# A nanobody's interface with a PIN domain

The target, a PIN domain-containing protein from Oxalobacteraceae: MSLVLFDSNILIDNLEGHAAAVIEIMHYRDAMISSITWVEIACKMDHAGVQRFKKFLADASIQVVHPDDDIMERAALIRGRSLKTPPKLPLLDCIIRATAEVHRRVVITRNPADFGGEGPMVRVPYEIVNGLAINIRPPAP

The starting nanobody: QLQLVESGGGLVQAGGSMRLSCAASRNIEFLTMGWHRQAPGKQRELVAKISFESTYYADSVKGRFTISRDNTKNTVYLQMNSLKVEDTAVYYCAASSIYNDGPYWGQGTQVTVSS

Modelled complex:
Amino acid sequence: MSLVLFDSNILIDNLEGHAAAVIEIMHYRDAMISSITWVEIACKMDHAGVQRFKKFLADASIQVVHPDDDIMERAALIRGRSLKTPPKLPLLDCIIRATAEVHRRVVITRNPADFGGEGPMVRVPYEIVNGLAINIRPPAP
Amino acid sequence: QLQLVESGGGLVQAGGSMRLSCAASRNIEFLTMGWHRQAPGKQRELVAKISFESTYYADSVKGRFTISRDNTKNTVYLQMNSLKVEDTAVYYCAASSIYNDGPYWGQGTQVTVSS
């Protein structure tokens, strides 16, 4: 079972009750999200919503990871490379990607371009089209 | 797709009570759930909404209507007390994501308050 970092779209899909996201999140143990991702999700909630989101993360054993020196140095390298070779990655996405790289995590996302494209370290579990999950790719046992 | 199915509407005497239900096809815990109504020839108006523990009521129904939900049944309710003829409308359940998805609408249930 891979160690993973979830992008915001997977968590939002789960909070909105999409079964494909529920299955994906429940498959992994000791998953991570960036604190950037935490802010992106929580900023739309009221106080009660934030408390329920914190409980969800705790119940799912999802760790929130803050940038440290190693992460920020890696983010600078990722950003610098993207400035030379399109597409340019936004700085916040560089921090999220650096978090996954430093912690050796497979990124789970619906938008693989944000993380340098689909590959061994970037997994796309499903797509959402017209409110429906399609092209579902179950996680490895 | 999120589907919403209203029930509980019908004919009621002024001063009476009625409870509407809206069953959702998936988890509603992190959604904003609401009731809107549309009287003939009028625009659809928000009646009540609930998001987590926060509720909102239109001034015309405050003190008479109560929105609640049961997350284990994916169901939201509207308890309507002290009904007035002015409350006559089609009542629509609505759900929206706080992140860019929705609103999703039910097909509506008629409430008719007779004097």
């Amino acid at each position: 079972m891979s160690l993973v970092l979830f992008d915001s779209n997977i968590l939002i899909d789960n909070l909105e009750g999409h079964a494909a996201a529920v299955i994906e999140i429940m498959h992994y143990r000791d998953a991570m999200i960036s604190s950037i991702t935490w802010v992106e999700i929580a900023c739309k909630m009221d106080h009660a919503g934030v408390q329920r989101f914190k409980k969800f993360l705790a119940d799912a054993s999802i760790q929130v990871v803050h940038p440290d020196d190693d992460i920020m140095e890696r983010a600078a390298l990722i950003r610098g490379r993207s400035l030379k070779t399109p597409p340019k990655l936004p700085l916040l996405d560089c921090i999220i990607r650096a978090t996954a790289e430093v912690h050796r995590r497979v990124v789970i996302t619906r938008n693989p371009a944000d993380f340098g494209g689909e590959g061994p370290m970037v997994r796309v579990p499903y797509e959402i089209v017209n409110g429906l999950a399609i092209n579902i790719r179950p996680p490895a046992p | 797709q999120l589907q919403l199915v209203e029930s509980g509407g019908g004919l009621v005497q002024a001063g009476g009570s009625m409870r509407l239900s809206c069953a959702a096809s998936r988890n509603i815990e992190f959604l904003t759930m609401g009731w809107h109504r549309q009287a003939p020839g009028k625009q659809r108006e928000l009646v009540a909404k609930i998001s987590f523990e926060s509720t909102y009521y239109a001034d015309s129904v405050k003190g008479r209507f109560t929105i609640s939900r049961d997350n284990t049944k994916n169901t939201v309710y509207l308890q309507m007390n002290s009904l007035k003829v002015e409350d006559t409308a089609v009542y629509y359940c609505a759900a929206s994501s706080i992140y860019n998805d929705g609103p999703y609408w039910g097909q509506g249930t008629q409430v008719t308050v007779s004097s």

The site centered on the target's helical residues Ile12, Leu15, Glu16, Ile41, Lys44 and Arg52, along with Met45 in a loop. It offered both nonpolar surface and charged groups to the binder's three loops, CDR1, CDR2 and CDR3.

All structures and binding changes here were computed from predicted interfaces, not measured. Each variant was built on, and compared with, the best design so far, called the parent sequence.

## The CDR1 and CDR2 contacts

Phe30Val, in CDR1, had an unfavorable effect on predicted binding. Phe30 had rested against target Leu15, Met45 and Arg52, and the variant could not be placed reliably. Valine was probably too short to span that patch.

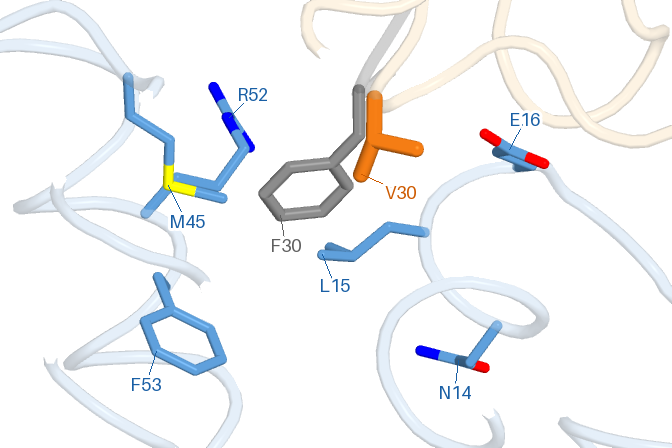
Phe30Val, with the old side chain gray, the new one orange, and target residues including Leu15, Met45 and Arg52 blue. These views use one predicted model apiece and draw its polar contacts as dashes; some don't hold up in repeat predictions, and the text doesn't count them.

Glu53Trp in CDR2 with Ser97Lys in CDR3 amounted to a predicted setback. Glu53 had touched target Ala48, while Ser97 had hydrogen-bonded to target Glu16. No dependable pose emerged, and either larger side chain may have crowded the interface.

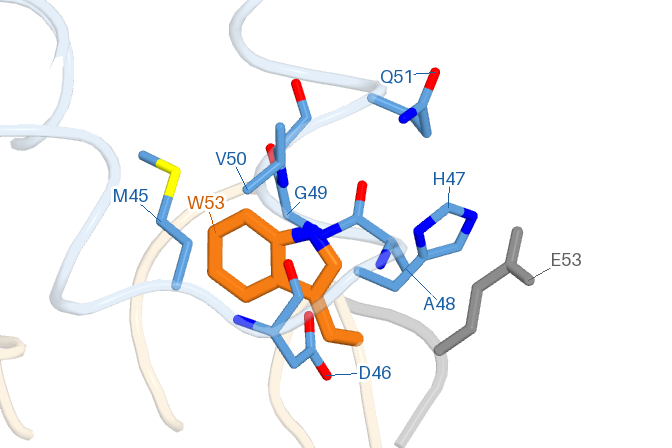
Glu53Trp, overlaid on the parent pose near target Asp46, Ala48 and Gly49.

Phe30Glu with Ser97Gln weakened modelled affinity. The binding geometry was uncertain, but the pair plausibly put a charge against target Leu15 and Met45 while disturbing the hydrogen bond to target Glu16.

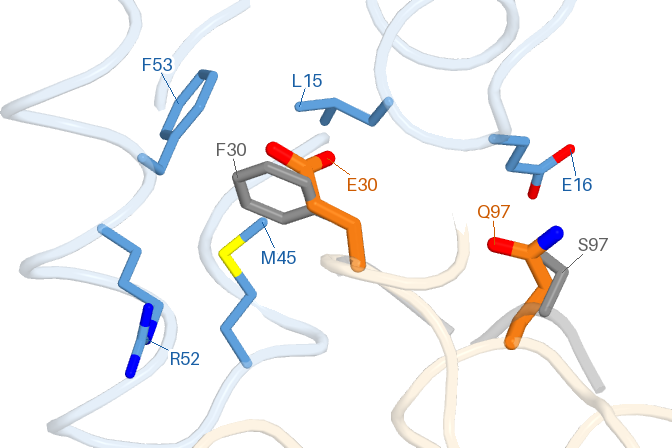
Phe30Glu and Ser97Gln, overlaid on the parent pose near target Leu15, Glu16 and Met45.

With Phe30Val, Glu53Trp and the CDR3 mutation Ile98Met, computed binding came out weaker than for the parent sequence. Ile98 had leaned on target Lys44, and the new contacts were unresolved. Phe30Val had already hurt alone, so this revealed little about its companions.

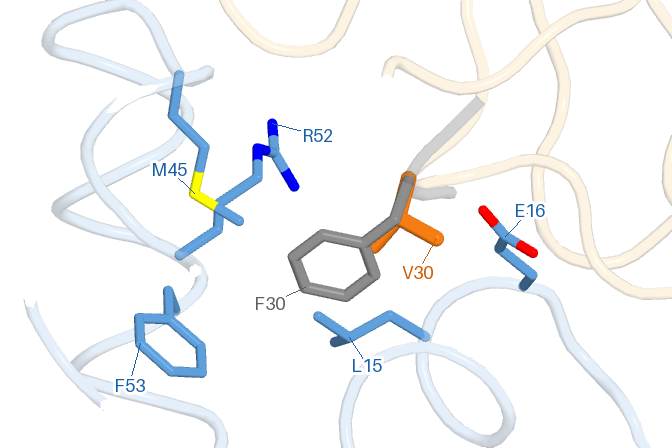
Phe30Val, overlaid on the parent pose near target Leu15, Met45 and Arg52.

When CDR2 carried Phe52Leu, the complex was predicted to form less readily. The binder's ring had covered target Gly49, and the variant found no clear placement. Glycine leaves the helix backbone exposed, which may suit a flat ring better than branched leucine.

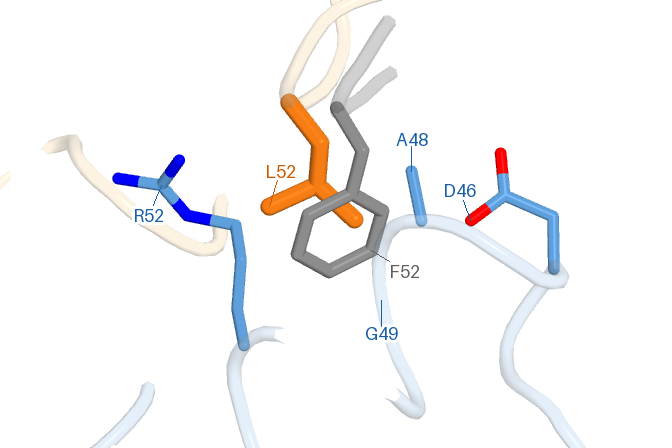
Phe52Leu beside target Ala48, Gly49 and Arg52.

## CDR3 and the surface around target Lys44

Glu53Asp, combined with Ile98Arg and Gly102Asp in CDR3, was unfavorable for modelled binding. Glu53 and Ile98 had met target Ala48 and Lys44 respectively, while Gly102 had no regular partner. Without a reliable pose, the cause stayed open.

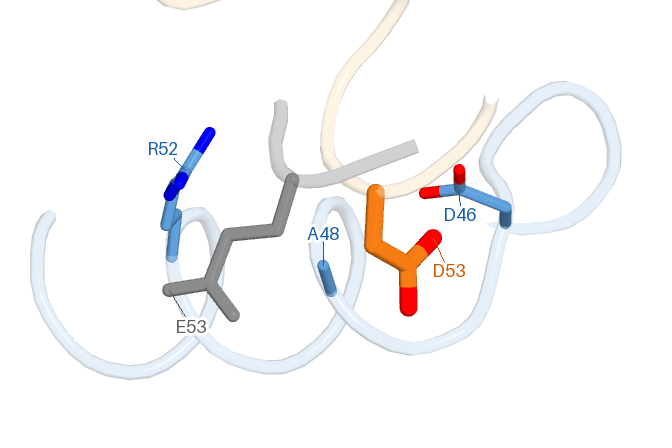
Glu53Asp near target Asp46, Ala48 and Arg52.

Ile98Arg alone was a predicted setback. Its placement was uncertain, but exchanging a nonpolar neighbor of target Lys44 for another positive charge may have been costly in this parent sequence.

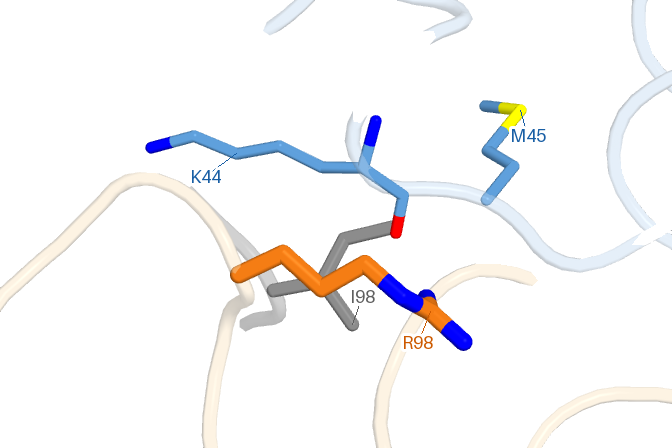
Ile98Arg beside target Lys44 and Met45.

Ile98Arg with neighboring Tyr99Trp improved predicted affinity, and this variant became the parent sequence. Trp99 kept tyrosine's packing against target Ile12, Ile41 and Lys44 and its hydrogen bond to the Ile41 backbone, while also reaching target Leu15, Glu16 and Met45. Arg98 lay against target Lys44 and Met45, its backbone hydrogen-bonding to that lysine.

Since arginine alone had hurt, the larger indole ring probably drove the gain by filling the nonpolar surface more fully, although Tyr99Trp was never tested separately.

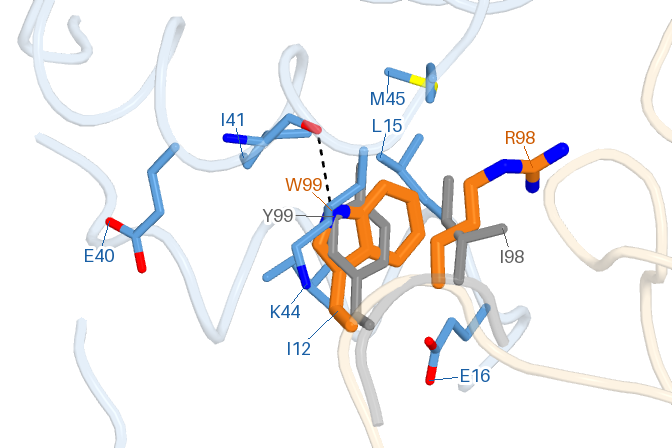
Tyr99Trp and Ile98Arg among target Ile12, Leu15, Ile41, Lys44 and Met45.

With Phe30Trp, Ser97Asn and Trp99Asp, computed binding came out far weaker. No trustworthy pose remained. Replacing the broad indole with a small acid likely sacrificed packing on target Ile12 and Ile41, though extra bulk at binder positions 30 and 97 could also have contributed.

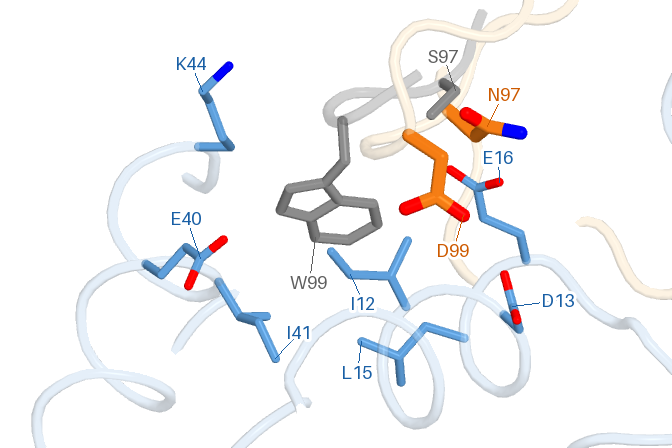
Trp99Asp and Ser97Asn, overlaid on the parent pose near target Ile12, Glu16 and Ile41.

## Around target Ala48 and Glu16

Given Glu53Asp alone, the complex was expected to form about as readily as before, and the parent sequence stayed. Both acids only grazed target Ala48, so shortening the side chain apparently changed little.

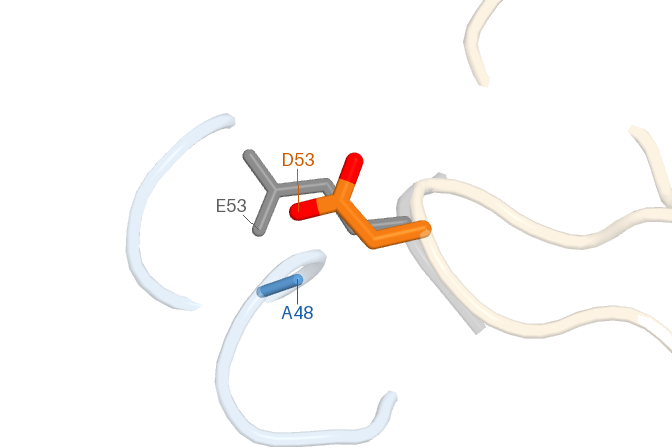
Glu53Asp beside target Ala48.

Leu31Phe, in CDR1, had a strongly favorable effect on predicted binding and was carried forward. Both side chains rested on target Glu16. Elsewhere, a backbone hydrogen bond seen in the starting design returned between binder framework residue Gln1 and target Gly131. The ring may have covered the glutamate's carbon chain better, but the contacts did not fully explain so large a gain.

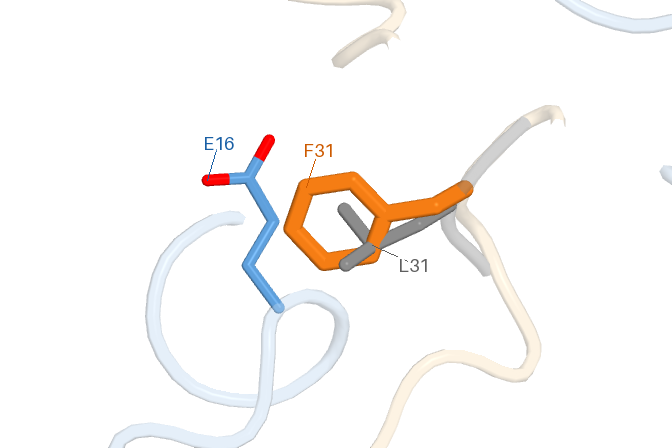
Leu31Phe beside target Glu16.

Glu53Asp and Tyr56Asp in CDR2, with Asp101Asn in CDR3, added up to a computed setback. Position 53 still brushed target Ala48, and positions 56 and 101 had no lasting target contact before or after. Binder Arg98 lost its packing on target Met45, suggesting an indirect effect on loop shape.

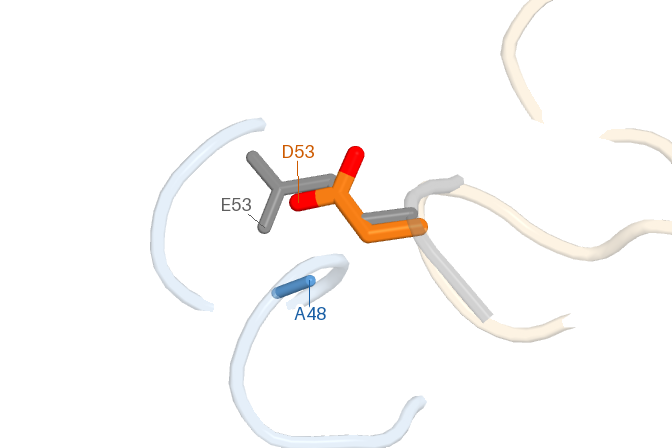
Glu53Asp near target Ala48.

Asn100Thr, in CDR3, weakened predicted affinity. Both residues hydrogen-bonded to target Glu16, and binder Arg98 even gained a hydrogen bond to the backbone of target Lys44. The contacts did not account for the decline.

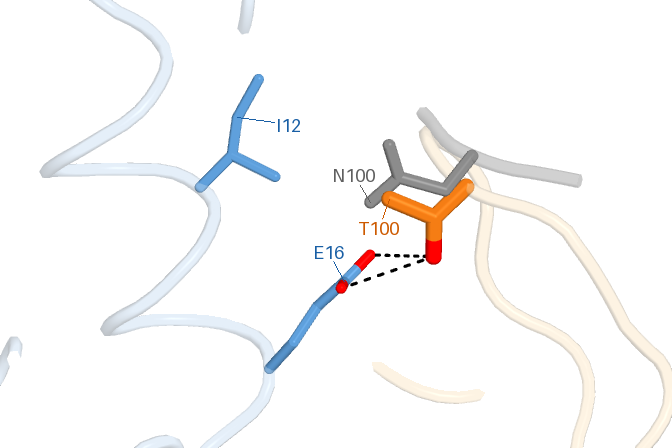
Asn100Thr near target Ile12 and Glu16.

## The face bearing target Met45 and Arg52

With Phe30Tyr and Arg98Trp, modelled binding came out far weaker. Tyr30 added a hydrogen bond to the backbone of target Arg52 but lost touch with target Phe53. Trp98 kept the packing on target Lys44 and Met45 without arginine's backbone hydrogen bond, and binder Phe52 parted from Met45. Either the hydroxyl or the bulky indole may have shifted the fit.

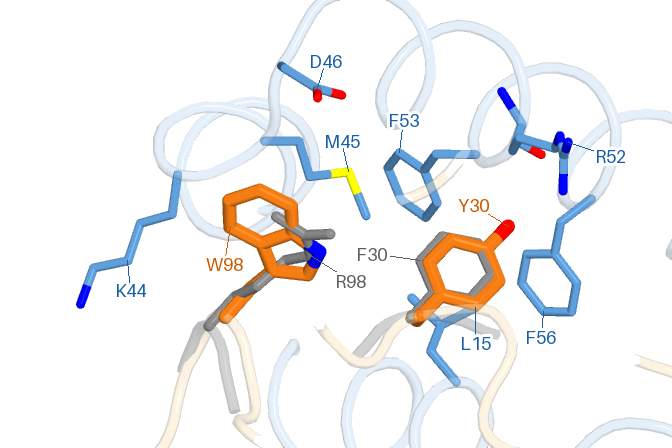
Phe30Tyr and Arg98Trp among target Leu15, Lys44, Met45, Arg52 and Phe53.

When the binder took on Glu53Asp with Asp101Asn and Pro103Thr in CDR3, the complex was predicted to form more readily, and all three entered the parent sequence. Asp53 now formed a salt bridge with target Arg52, while positions 101 and 103 remained without steady partners. Binder Phe52 lost packing on target Ala48, as did Arg98 on target Lys44 and Met45.

The new charge pair offered a plausible explanation. However, Glu53Asp alone had been neutral in an earlier parent sequence, so any benefit seemed to depend on the surrounding residues.

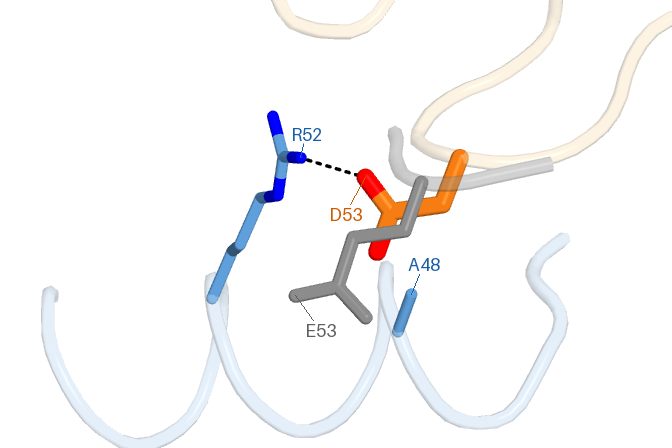
Glu53Asp with target Ala48 and Arg52.

Ser51Ala in CDR2, with Arg98Phe and Trp99Arg, was strongly unfavorable for computed binding. Ser51 had lacked a stable contact and Arg98 had only skimmed the target. Although the new geometry was unresolved, the likeliest cause was trading Trp99's broad packing for a positive charge near target Lys44.

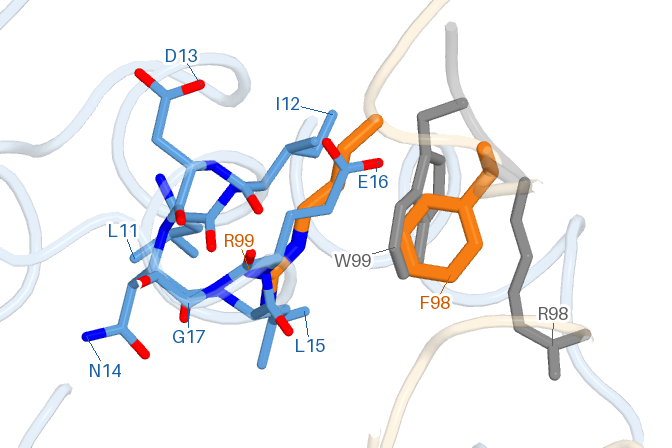
Trp99Arg and Arg98Phe, overlaid on the parent pose near target Ile12, Leu15 and Glu16.

Phe31Ser, Ser51Ala and Arg98Phe together were a large predicted setback. The binder had no convincing placement. Serine probably could not replace the ring against target Glu16, but the other two mutations, shared with the previous variant, could also have been responsible.

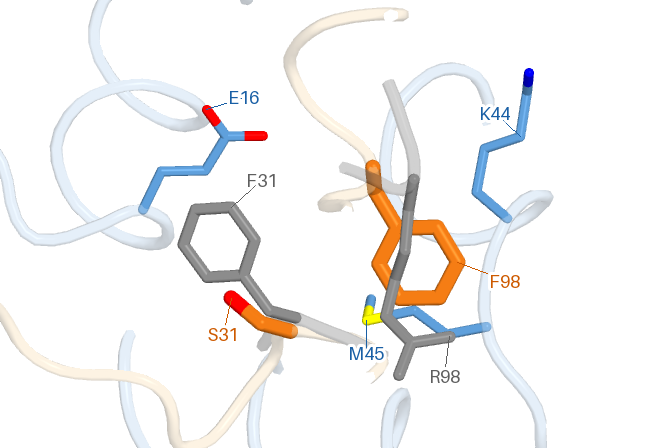
Arg98Phe and Phe31Ser, overlaid on the parent pose near target Glu16, Lys44 and Met45.

Phe52Gln greatly weakened predicted affinity. The CDR2 ring had lain against target Met45, Gly49 and Arg52, whereas glutamine met target Asp46, Ala48 and Gly49. Binder Asp53 exchanged its salt bridge for contact with target Ala48. Those losses apparently outweighed the packing and hydrogen bond that binder Arg98 gained with target Lys44.

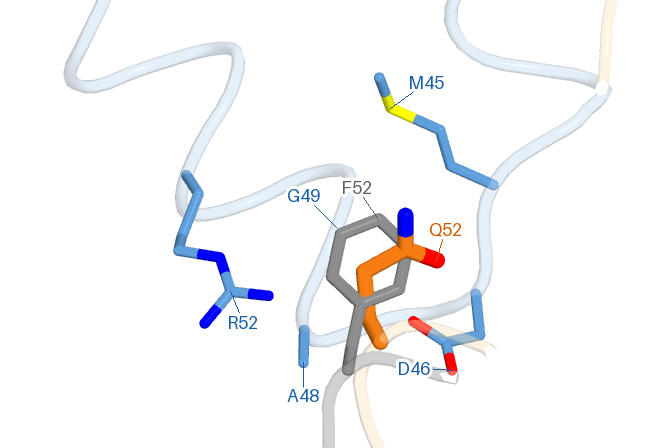
Phe52Gln among target Met45, Asp46, Ala48, Gly49 and Arg52.

## The whole interface

The best design carried Leu31Phe, Glu53Asp, Ile98Arg, Tyr99Trp, Asp101Asn and Pro103Thr. Its interface was modelled with confidence, and its predicted binding was far better than the starting nanobody's.

Its sequence: QLQLVESGGGLVQAGGSMRLSCAASRNIEFFTMGWHRQAPGKQRELVAKISFDSTYYADSVKGRFTISRDNTKNTVYLQMNSLKVEDTAVYYCAASSRWNNGTYWGQGTQVTVSS

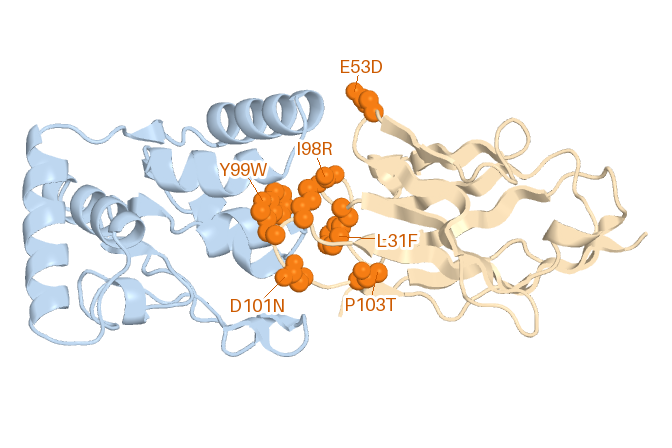
The final complex, with the target pale blue, the binder pale orange and the changed side chains as orange spheres.

The predictions favored an aromatic core on the binder: tryptophan at 99 against target Ile12, Leu15 and Ile41, phenylalanines at 30 and 52 around target Met45 and Arg52, and phenylalanine at 31 on target Glu16. In the favored design, polar groups surrounded this core. Binder Ser97 and Asn100 hydrogen-bonded to target Glu16, binder Arg26 reached that residue's backbone, and the binder's acids at 29 and 53 paired with target Arg52.

The predictions disfavored replacing the rings at binder positions 30 and 52 with smaller or polar side chains, and placing threonine at 100. Variants with a charge at 99 or a larger residue at 97 also fared poorly, though these were only tested alongside other mutations. Arginine at 98 was favored only in company with Trp99, so such neighbors are best judged together.